# Mutating a nanobody against a RusA endonuclease

The target is a RusA family crossover junction endodeoxyribonuclease from Nitrobacteraceae. The site is mostly loops, bordered by helices, and mixes hydrophobic side chains with charged ones.

Target sequence: MTFPVEIRIDETPVSLQARAESKANWKDRVRRAVDQTLDLSGWATESPVAVTIFYFPDGPMIGDVDNIVKLILDGMKPRVYVDDAQVYRVVAQKFEPDEPSEFTNPTESLAAAIDADRPMVYIRIDSRSTQELQ

Starting nanobody: EVQLVESGGGLVQAGGSLRLSCAASGFTVSDNTNYWYRQAPGKEREWVAAIMSDGSTYYADSVKGRFTISRDNSKNTVYLQMNSLKPEDTAVYYCNVAKRIGRRPFRFYWGQGTQVTVSS

Residues are numbered sequentially along each chain, without an antibody numbering scheme. The structures and binding effects described here, however plausible, are computed rather than measured. Each candidate is made from the best design so far, the incumbent, and compared with it.

1. F108E changes a CDR3 phenylalanine that lies against target W43, A44, E46 and V82. This form is predicted to perform far worse than the incumbent, and no reliable binding arrangement emerges. The likely cost is trading a hydrophobic ring for a negative charge beside the target's E46.

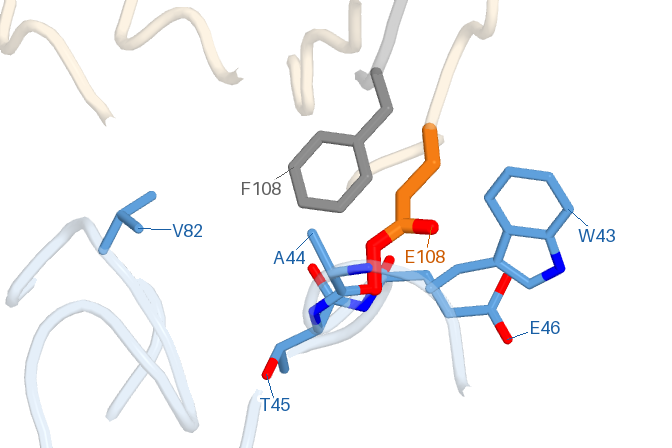
F108E near target W43, A44, E46 and V82, with the old side chain gray, the new one orange and target residues blue. In every panel, a dashed line is a polar contact in that particular model; the discussion ignores those that don't recur across predictions.

2. M52W and R100M replace a CDR2 methionine touching target K77 and a CDR3 arginine grazing target A85. Predicted affinity falls sharply. The nanobody cannot be placed with confidence, and either the added bulk or the lost charge could be responsible.

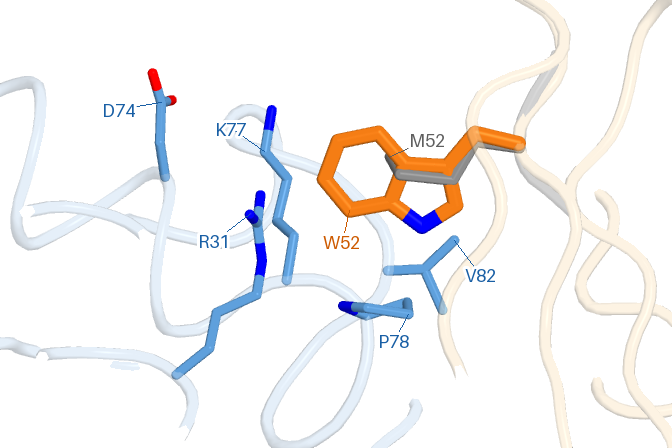
M52W laid onto the earlier design's pose, near target K77, P78 and V82.

3. Y35K replaces a CDR1 tyrosine that rests on target P78 and hydrogen-bonds to its backbone. Modelled binding shifts very unfavorably, leaving no dependable pose. A flexible, charged lysine is probably a poor substitute for a flat ring against proline.

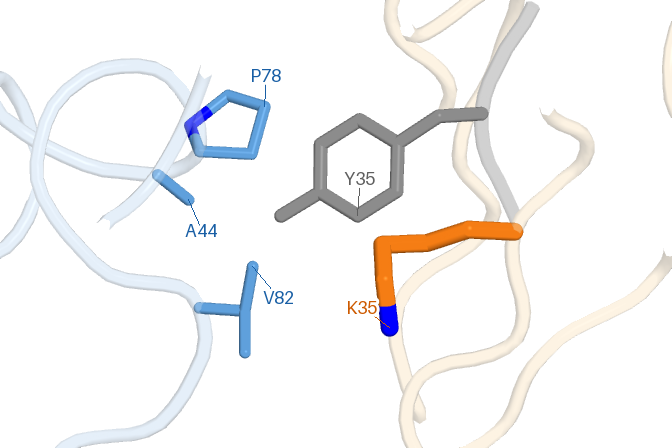
Y35K near target A44, P78 and V82.

4. T33H changes a CDR1 threonine in contact with target V82. The candidate is predicted to perform better and becomes the incumbent. Histidine keeps that contact and adds hydrogen bonds to the target's V82 backbone and D83, which may explain the gain. Elsewhere, binder M52 moves from target K77 to P78 and V82, and binder W47 loses a backbone bond to target L40.

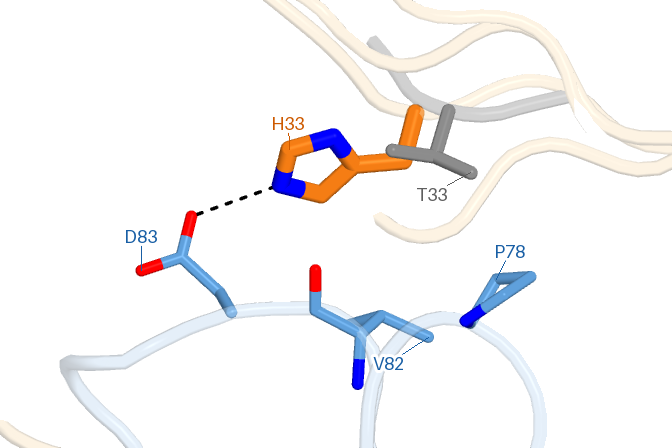
T33H near target P78, V82 and D83.

5. F106I alters a CDR3 residue that sits on target V82, D83 and Q86 and pairs backbones with target E46. Computed affinity drops steeply, with no convincing pose. Branched isoleucine presumably cannot cover the surface that the ring does.

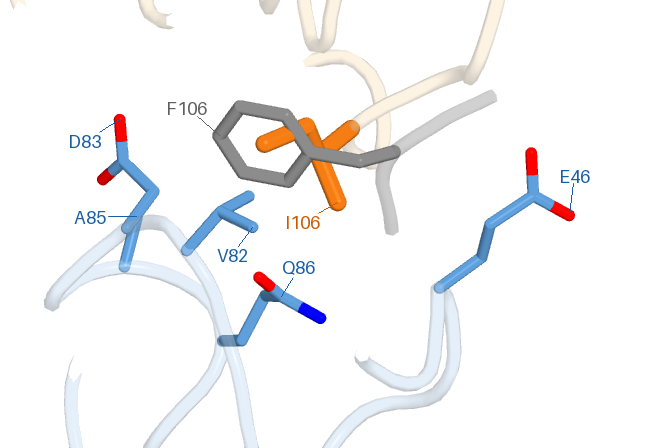
F106I near target E46, V82, D83 and Q86.

6. R107F replaces a CDR3 arginine that only brushes target E46. Predicted binding takes a large turn for the worse. The nanobody shifts, leaving F107 just reaching target R32, while binder H33 loses its packing on target V82 and its bond to D83, and binder Y35 loses its bond to target P78. The arginine's charge may help orient the loop near the acidic E46.

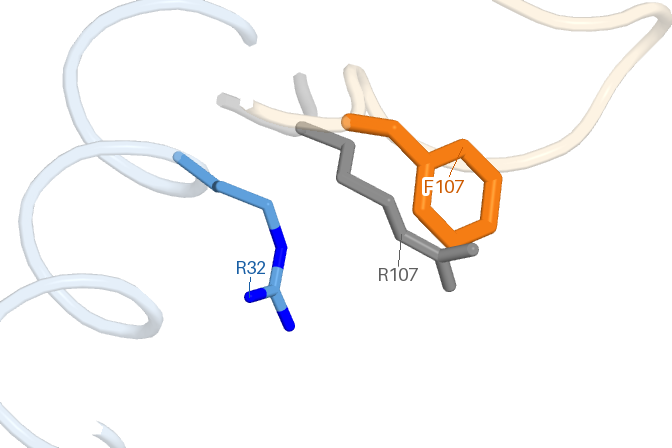
R107F near target R32, with the old binder laid onto the new pose.

7. A50V enlarges a CDR2 alanine that meets target P78. This form is expected to bind far worse than the incumbent. It has no trustworthy pose, perhaps because two extra methyl groups crowd a proline already flanked by binder Y35 and Y58.

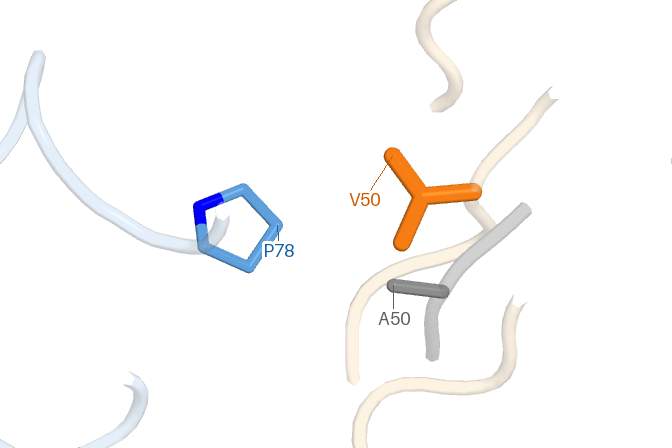
A50V beside target P78.

8. P105Y and F108H change two CDR3 residues: the proline touches target P48, and the phenylalanine target W43, A44, E46 and V82. Predicted affinity improves, and both mutations are carried forward. Y105 spans target S47 and P48. H108 gives up V82 but stays against W43 and E46 and hydrogen-bonds to the backbone of A44. Binder R100 also gains a salt bridge to target D83. Broader packing and a ring that can hydrogen-bond are both plausible contributors, but neither is isolated.

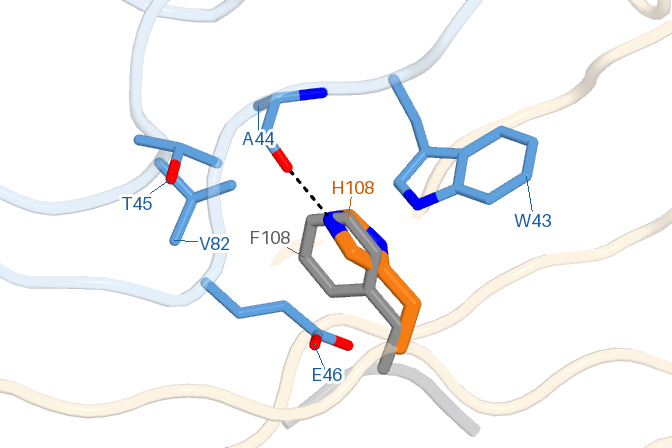
F108H near target W43, A44, E46 and V82.

9. R100I and H108N replace the arginine paired with target D83 and the histidine contacting target W43, A44 and E46. Together they shift modelled binding very unfavorably. I100 finds no lasting partner, and N108 bonds to E46 but loses W43 and A44. Both the lost charge and the lost packing may matter.

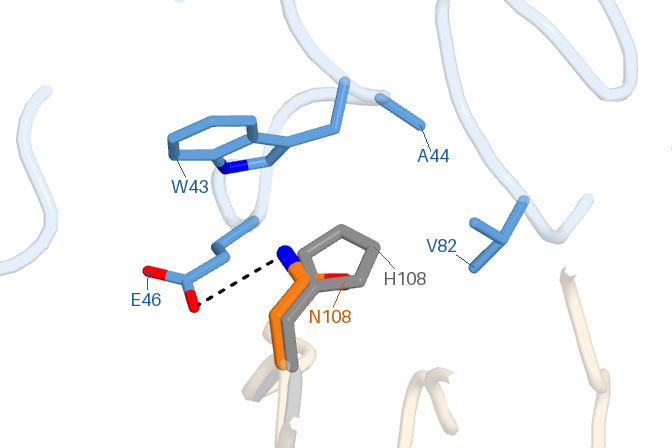
H108N near target W43, A44, E46 and V82.

10. R103N and R107G remove two CDR3 arginines that skim target A85 and E46, respectively. The candidate is predicted to perform far worse. N103 still skims A85 and G107 has no stable contact, so the contacts explain little. Reduced positive charge or a floppier loop could be the cause.

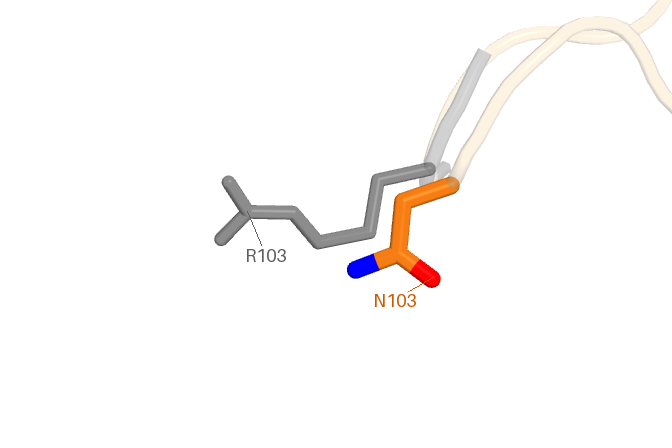
R103N with the old binder laid onto the new pose and no target residue close enough to draw.

11. Y105Q and F106T replace the rings covering target S47 and P48, and target V82, D83 and Q86. Computed affinity worsens greatly. Q105 loses S47, and T106 loses D83 while retaining its backbone bond to target E46. Binder H33 and Y35 also lose hydrogen bonds to the target. As with F106I, aromatic coverage seems to matter, though these two mutations cannot be separated.

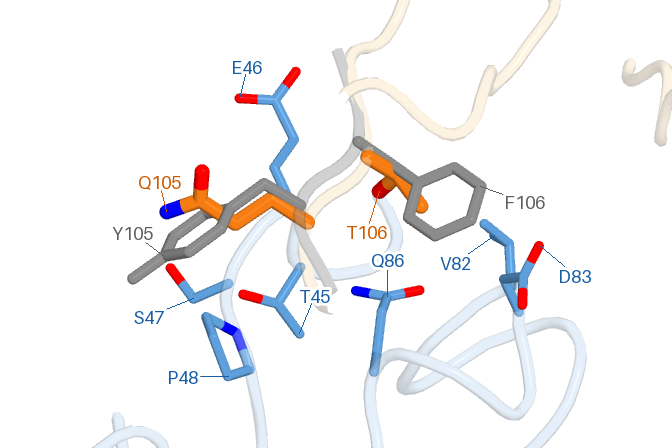
Y105Q and F106T near target E46, S47, P48, V82, D83 and Q86.

12. M52W and R104W change the methionine on target P78 and V82 and a CDR3 arginine on target P48, A85 and Y88. Placed in the incumbent, they weaken predicted binding severely. W52 adds target K77 and W104 loses A85, which hardly accounts for so large a drop. M52W has now appeared in two poor candidates, making its bulk a suspect, but neither tests it alone.

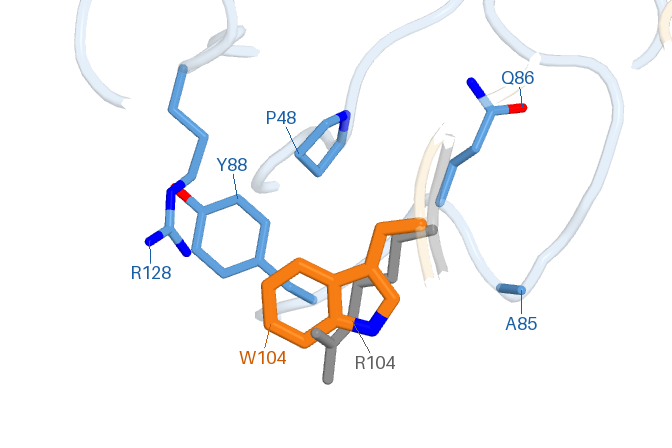
R104W near target P48, A85, Q86 and Y88.

13. R100N and H108L revisit the salt bridge to target D83 and the histidine against target W43, A44 and E46. This form is predicted to perform worse than the incumbent. N100 makes no persistent contact, and L108 loses the A44 bond but still lies on W43 and E46. Keeping W43 covered may be why the loss is milder than in candidate 9, although position 100 differs too.

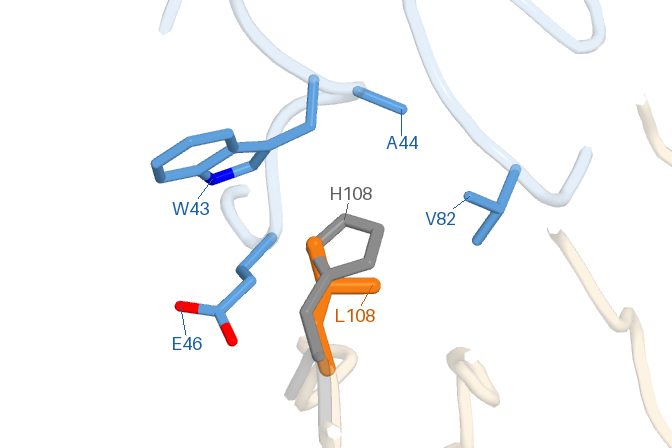
H108L near target W43, A44, E46 and V82.

14. H33V and R104M replace the histidine that touches target V82 and bonds to D83, and the arginine on target P48, A85 and Y88. Predicted affinity improves, making this the incumbent. V33 keeps only V82, and M104 keeps P48 and A85. Binder Y37 gains a hydrogen bond to the backbone of target G42, and binder M52 and A60 reach target K77 and L40, while a few other packing contacts disappear. Nonpolar side chains may suit these nonpolar partners, though neither mutation can claim the gain alone.

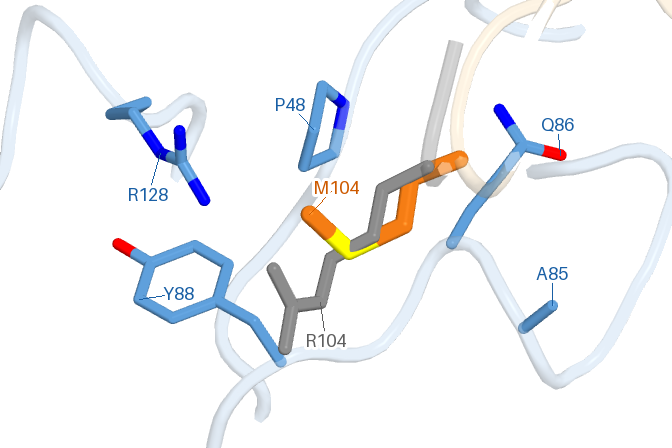
R104M near target P48, A85, Q86 and Y88.

15. Y59W and Y105W enlarge a CDR2 tyrosine at the fringe of target D35 and the CDR3 tyrosine on target S47 and P48. They leave modelled binding about where it was, so the incumbent stays. Both tryptophans repeat the old contacts, suggesting that larger rings fit but add little.

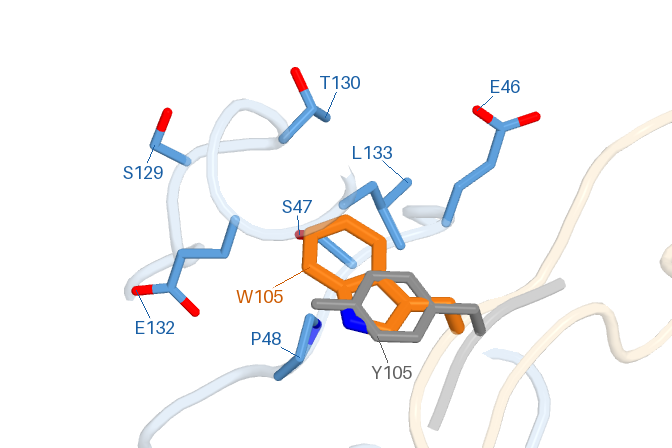
Y105W near target E46, S47 and P48.

16. R100K swaps the arginine bridging to target D83 for lysine. The candidate is predicted to perform on a par with the incumbent, which is retained. K100 only grazes target A85, so the salt bridge appears dispensable, at least while the positive charge remains.

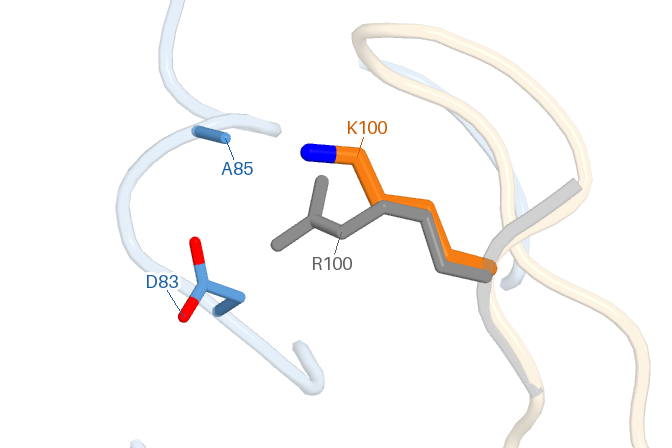
R100K near target D83 and A85.

The best design is candidate 14, which carries T33V, R104M, P105Y and F108H relative to the start. It is predicted to bind far better than the starting nanobody, with a confidently modelled interface.

Final sequence: EVQLVESGGGLVQAGGSLRLSCAASGFTVSDNVNYWYRQAPGKEREWVAAIMSDGSTYYADSVKGRFTISRDNSKNTVYLQMNSLKPEDTAVYYCNVAKRIGRMYFRHYWGQGTQVTVSS

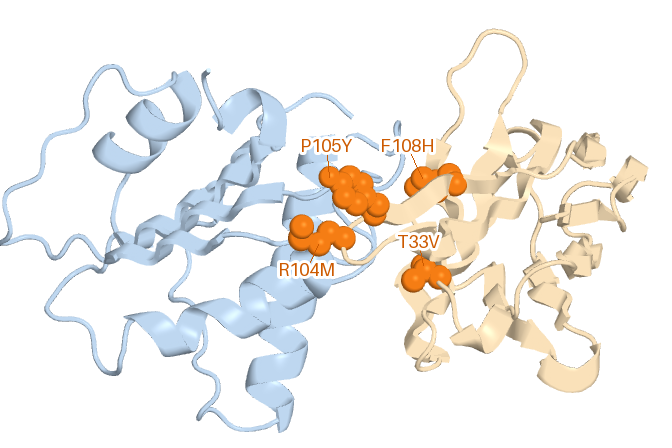
The final complex, with the target pale blue, the binder pale orange and side chains that differ from the start as orange spheres.

The predictions favor a binder that surrounds target P78 with tyrosines at 35 and 58, a small alanine at 50 and methionine at 52. Target V82 is covered by binder V33, A98 and an aromatic F106. The nanobody framework, untested here, also carries the interface: Y37 and W110 meet target W43, and W47 bonds to the backbone of target L40.

In CDR3, the favored combination is methionine at 104 and an aromatic ring at 105 around target P48, with histidine at 108 to pack on target W43 and bond to the A44 backbone. Arginine at 107 looks worth keeping despite its slight contact, as does a positive charge at 100, though that charge is only ever removed alongside another mutation. The predictions argue against glutamate at 108, lysine at 35, valine at 50 and losing the ring at 106, and more tentatively against tryptophan at 52.